Fitting a minibinder to a redoxin from Euzebya

The target is a redoxin domain-containing protein from Euzebya.

Target sequence: MAEDHDIVLHTHDGTPVRLGDLAADPLVVVLVRYFGCLPCQAFVQELDAVRDQLPPGASVVAVGGSADFQAEWLKTEKGVGMPLLLDPGQHVRDLVQLGDLSATQLLSGRGMASYAGALVGKGLRPQKITKDATKAPGVALFDPDFGVRWVHRGERIGDYPTVEELLSVVRTPAGR

Starting binder: QPSPASLRELFRQRLREVFGFDPDDLEDLDDEYDEDFGDADDEERELFRLFHKFQRALWRMAERARERRRRQ

The two are predicted to dock like this:
Amino acid sequence: MAEDHDIVLHTHDGTPVRLGDLAADPLVVVLVRYFGCLPCQAFVQELDAVRDQLPPGASVVAVGGSADFQAEWLKTEKGVGMPLLLDPGQHVRDLVQLGDLSATQLLSGRGMASYAGALVGKGLRPQKITKDATKAPGVALFDPDFGVRWVHRGERIGDYPTVEELLSVVRTPAGR
Amino acid sequence: QPSPASLRELFRQRLREVFGFDPDDLEDLDDEYDEDFGDADDEERELFRLFHKFQRALWRMAERARERRRRQ
């Protein structure tokens, strides 16, 4: 098992970032399936728009294993402000035991509906399907020492908490 | 583990149930989808192809709806 502080992520343009340098109270990590996943993009945009509602000391990043060009697109064309980080080794996902969706989970009716909603209702365009398209969505909250405070392990495409639910959890002190 | 044929049938069922689509209307949308998915197995490749078809169908329907609104 790798030491949490030693995990190295990369910005969309290849600049290394140590996970330990992201420590916050909490660090909110959006685990995207890959950066071309439309419901993942929609959630990242929605959360990014309300980042100022996070409590003092908290911060938020998104992490995915692939599709750096779609992360760059989110930064440049959609104006996403949170860091969008690449983790090709899936080390962060492994810290919270977030795996793959089964074929039936990928084809769930609710998952397909969320995909359609992102495309039709959120102004997102069809994106190339790339590797990691079987990865489950999720959100993890880490304490400054990288203990896991809370995790949402999605069971279908688009299975993120609402932004309101996530903000409520972020505001709740650990162990309560 | 479901076969590609079983995945195709599940996909068609979802199109009918969730969207009211006739799956046969989508047969010409994916003729040229050719992406490299690396180490993906046959089931994963078929699943990704089906999702590509789904994206194309949704986009076509969204464009038709925009055209109807413009004509009113």

All structures and binding effects here are computed, not measured.

What does Leu15Phe do in the binder's first helix, where leucine only grazes the target's Met112?

Prediction: The mutant is more likely to bind, by the model. Phe15 rests against Met112, probably because the larger ring spans a gap. This becomes the parent sequence, the best design so far, on which new steps are built and judged.

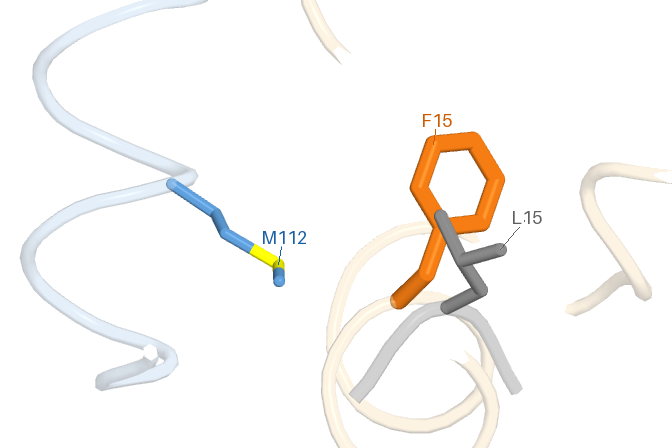
Leu15Phe beside Met112, with the old side chain gray, the new one orange and target residues blue. In every panel, a dashed line is a polar contact in that particular model; a bond that most other predictions lack is treated as absent in the text.

How does Phe48His fare in the second helix, where phenylalanine lies against the target's Ile129, Ala133 and Thr134?

Prediction: The mutation is neutral and is not kept. His48 only brushes Ile129 and Ala133, so snug packing here seems dispensable.

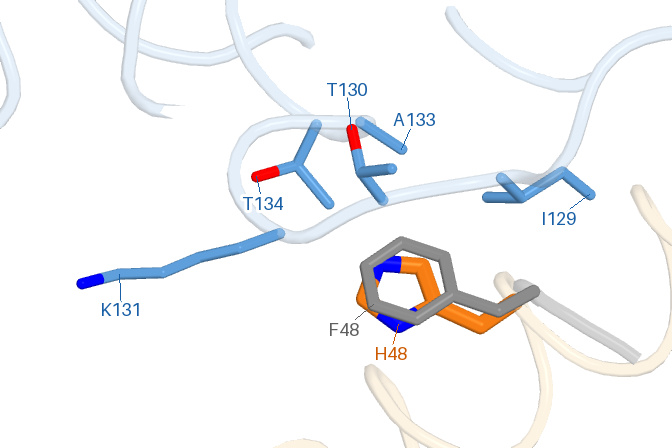
Phe48His with the target's Ile129, Ala133 and Thr134.

What about Phe48Glu, which puts an acid in place of that same ring?

Prediction: It is strongly deleterious and is dropped. No reliable bound arrangement emerges. A charge is probably costly to bury against this largely nonpolar patch.

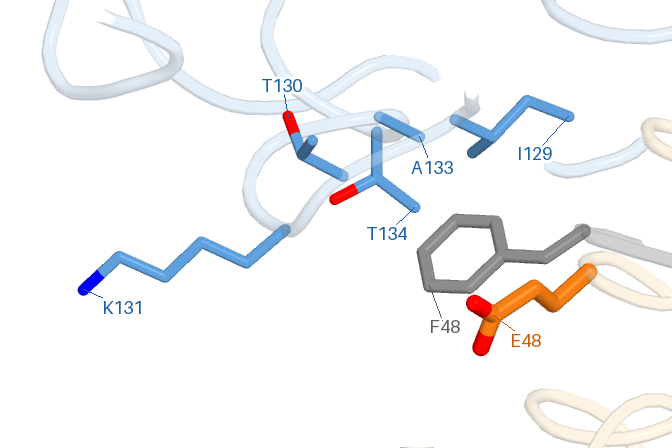
Phe48Glu near the target's Ile129, Ala133 and Thr134.

What follows from Gln55Phe? This second-helix glutamine touches the target's Tyr115 and Pro126 and hydrogen bonds to the backbone of Gln127.

Prediction: Modelled affinity falls sharply, so Gln55 stays. The binder cannot be placed with confidence. Phenylalanine cannot make the hydrogen bond and may also crowd the site.

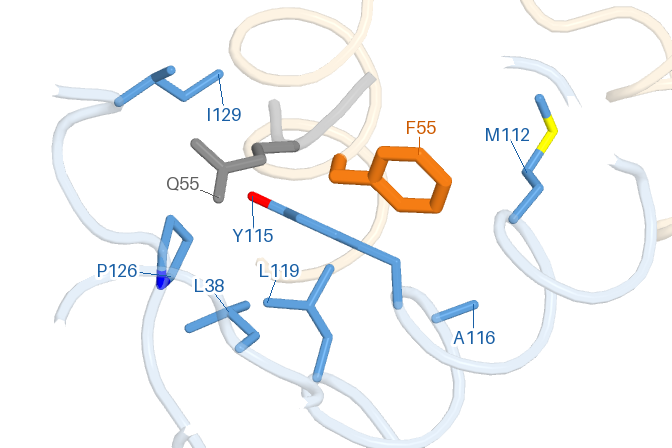
Gln55Phe among the target's Tyr115, Pro126 and Ile129.

How does Phe51Leu compare, given that this second-helix ring contacts the target's Tyr115, Ile129 and Ile157?

Prediction: Binding is about the same, and the parent sequence stands. Leu51 only skims Leu106, Leu107, Ile129 and Ile157 on the target, which suggests the ring contributes little.

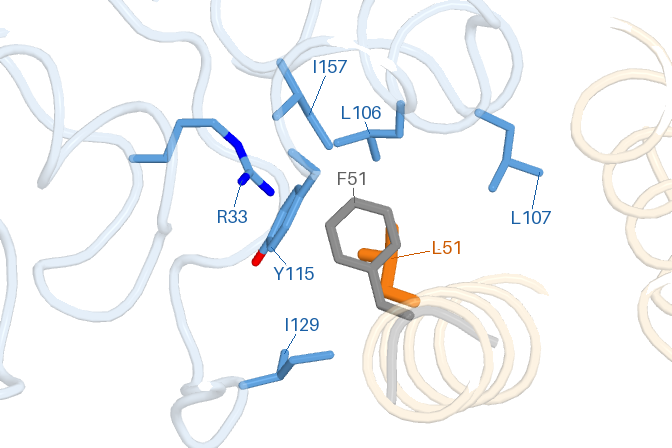
Phe51Leu with the target's Leu106, Leu107, Tyr115, Ile129 and Ile157.

What happens with Gln55Arg, replacing the amide that bonds to the target's Gln127 backbone?

Prediction: The binder is far less likely to bind, by the model, and the mutation is discarded. No dependable complex forms. Arginine can donate hydrogen bonds, so taken with Gln55Phe, this suggests the site needs glutamine's size and uncharged amide.

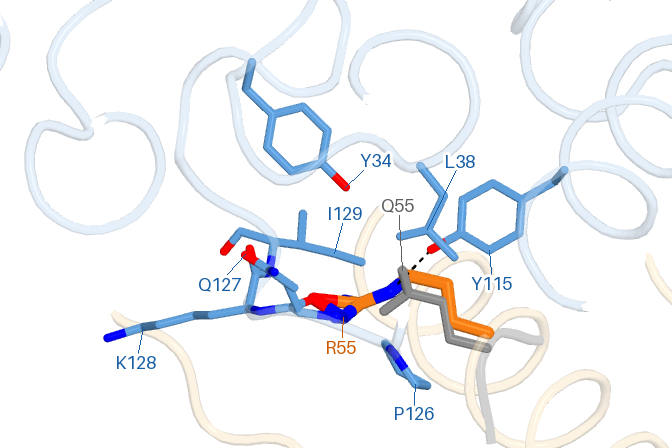
Gln55Arg near the target's Tyr115, Pro126 and Gln127.

What is the effect of Leu10Tyr, at a first-helix position that leans on the target's Leu107?

Prediction: It weakens binding and is set aside. Tyr10 touches Thr104 and Leu107 and hydrogen bonds to the Thr104 backbone. However, the binder's Phe48 loses Ile129 and its Gln55 loses Pro126, so the bulkier residue may shift how the binder sits.

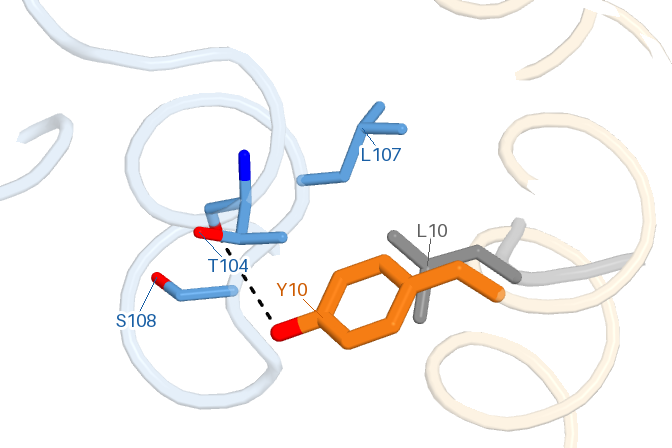
Leu10Tyr beside the target's Thr104 and Leu107.

What does Phe48Tyr do, adding a hydroxyl to the ring that meets the target's Ile129, Ala133 and Thr134?

Prediction: The mutation is harmless but no gain, so Phe48 remains. Tyr48 keeps the same partners. Together with histidine and glutamate, it suggests this position accepts some polarity on a ring but not a negative charge.

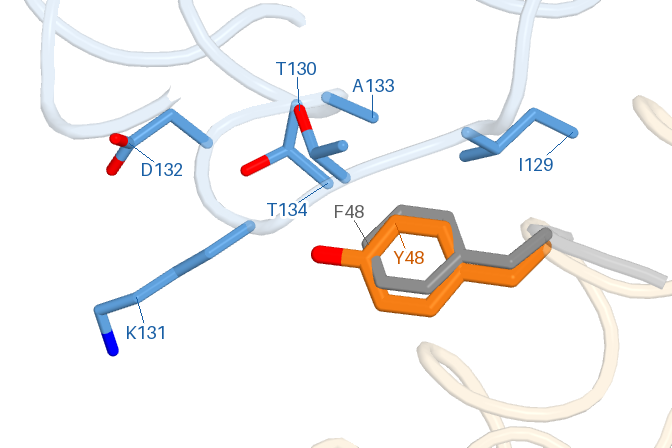
Phe48Tyr with the target's Ile129, Ala133 and Thr134.

How does Phe51Glu fare, with an acid replacing the ring against the target's Tyr115, Ile129 and Ile157?

Prediction: Affinity rises sharply in the model, and this becomes the parent sequence. Glu51 forms a salt bridge with the target's Arg33, hydrogen bonds to Tyr34 and Tyr115, and still touches Ile129. The likely reason is that a carboxylate satisfies polar groups that neither phenylalanine nor leucine can. Glutamate at position 48 presumably lacks such well-placed partners.

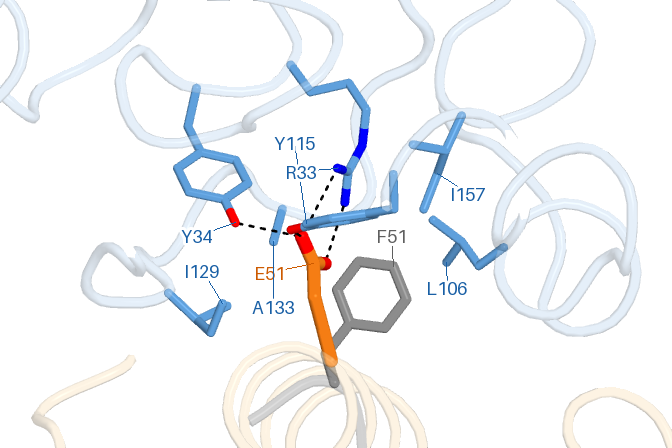
Phe51Glu among the target's Arg33, Tyr34, Tyr115 and Ile129.

What comes of Val18His, where the first helix meets the target's Gly109?

Prediction: The effect is neutral, and valine stays. His18 reaches Ala113 as well as Gly109, but the binder's Arg14 loses Met112 and its Phe19 trades Ala116 for Met112. Gains and losses may cancel.

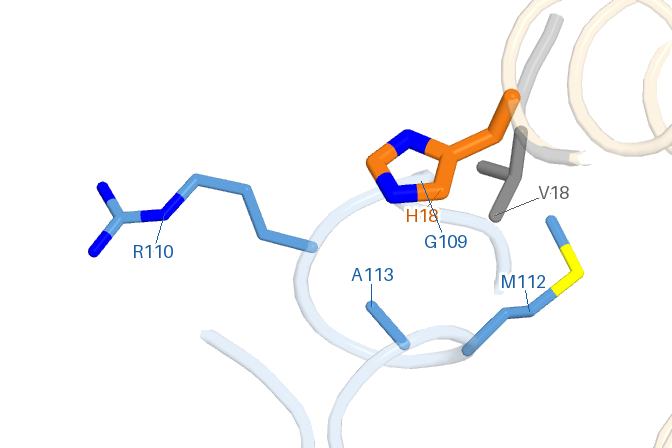
Val18His beside the target's Gly109 and Ala113.

Next door, what does Phe19Tyr do to a ring that rests on the target's Ala116?

Prediction: It is harmful to binding and is not adopted. Tyr19 keeps Ala116 and hydrogen bonds to the Met112 backbone, while the binder's Leu50 loses Leu107 and its Gln55 loses a hydrogen bond to Tyr115. Accommodating the hydroxyl may disturb the fit elsewhere.

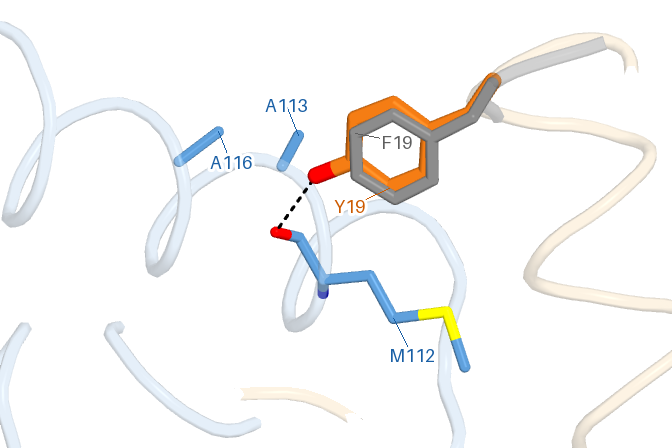
Phe19Tyr with the target's Met112 and Ala116.

How about Val18Ile, which adds a carbon to the side chain facing the target's Gly109?

Prediction: Computed affinity falls, so the parent sequence is unchanged. Ile18 contacts Met112 in addition to Gly109. The contacts do not explain the drop, and size alone cannot, since histidine is tolerated.

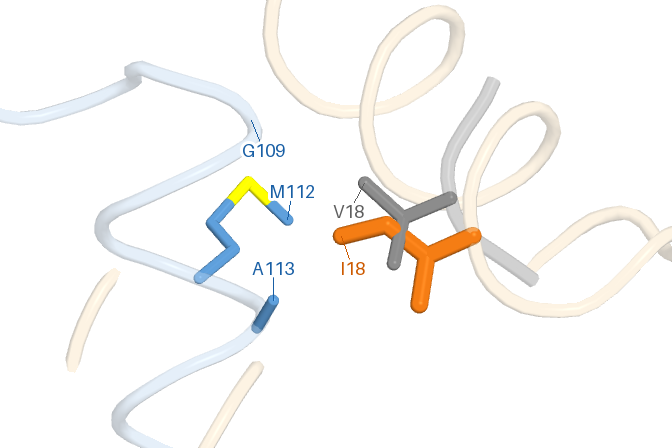
Val18Ile beside the target's Gly109 and Met112.

What does Phe37Trp do in the binder's loop, where phenylalanine lies along the target's Thr130 and Lys131?

Prediction: It strengthens binding and joins the parent sequence. Trp37 retains those contacts and hydrogen bonds to the Ile129 backbone, while the binder's His52 now touches Ile129. The indole probably helps by supplying a donor without giving up aromatic packing.

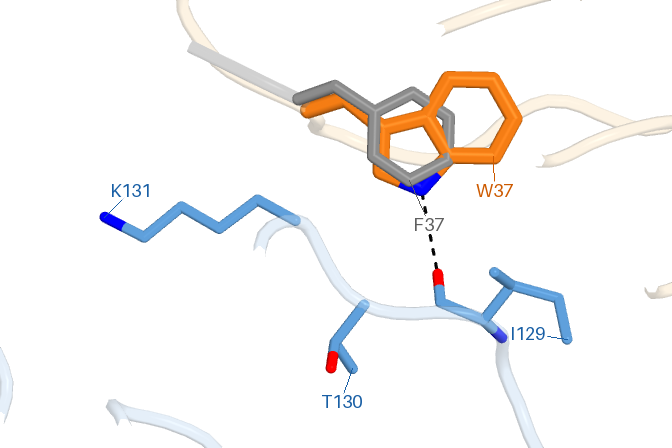
Phe37Trp with the target's Ile129, Thr130 and Lys131.

What is the result of Phe54Val, shrinking a second-helix residue that sits on the target's Met112 and Tyr115?

Prediction: The binder is about as likely to bind as before, and Phe54 is retained. Val54 reaches the same residues, so a smaller nonpolar group seems sufficient. The binder's Gln55 loses its hydrogen bond to Tyr115 here too, so that loss alone is unlikely to explain Phe19Tyr.

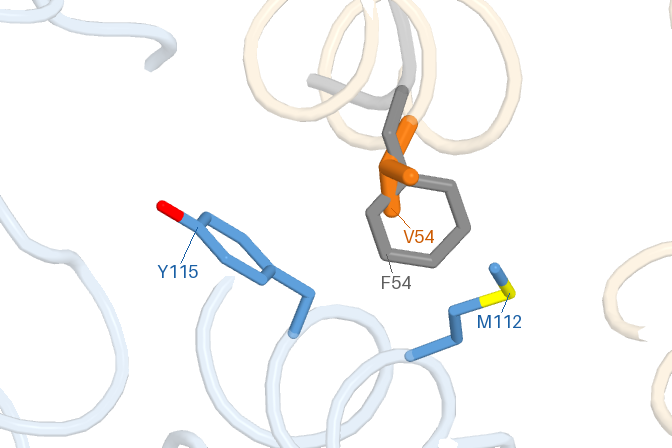
Phe54Val against the target's Met112 and Tyr115.

What about Asp28Glu, at a binder loop position with no lasting contact to the target?

Prediction: It is neutral and is left out. Glu28 keeps the charge and also stays clear of the target, which probably explains the lack of effect.

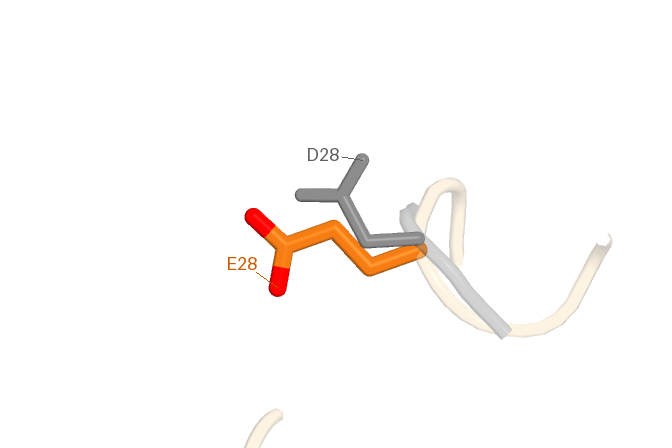
Asp28Glu, with no target residue near enough to draw.

The best design overall carries Leu15Phe, Phe51Glu and Phe37Trp. It has a confidently modelled interface and is predicted to be far more likely to bind than the starting binder.

Final binder: QPSPASLRELFRQRFREVFGFDPDDLEDLDDEYDEDWGDADDEERELFRLEHKFQRALWRMAERARERRRRQ

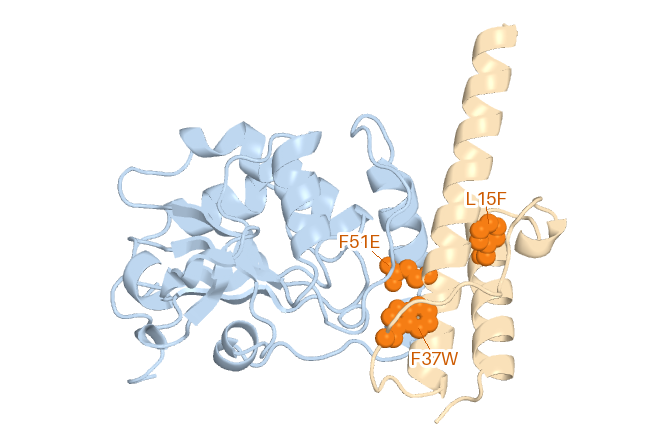
The final complex, with the target pale blue, the binder pale orange and the side chains changed from the start as orange spheres.

The predictions favor a binder with well-placed polar groups amid nonpolar packing. Binder position 51 does best as glutamate, facing the target's Arg33, Tyr34 and Tyr115. Position 55 favors glutamine, bonded to the Gln127 backbone, and position 37 favors tryptophan, bonded to the Ile129 backbone. Position 48 suits an uncharged ring against Ile129, Ala133 and Thr134.

Around them, the binder's Leu10, Phe11, Val18, Phe19, Phe54 and Leu58 cover the target's helical surface from Leu107 to Leu119, with valine also acceptable at 54. Phenylalanine is preferred to leucine at 15, although its contact with Met112 is not a steady feature of the final model.

The predictions argue against glutamate at 48, phenylalanine or arginine at 55, isoleucine at 18, and tyrosine at 10 or 19. Those tyrosines show that a new hydrogen bond is no guarantee of a gain in predicted binding.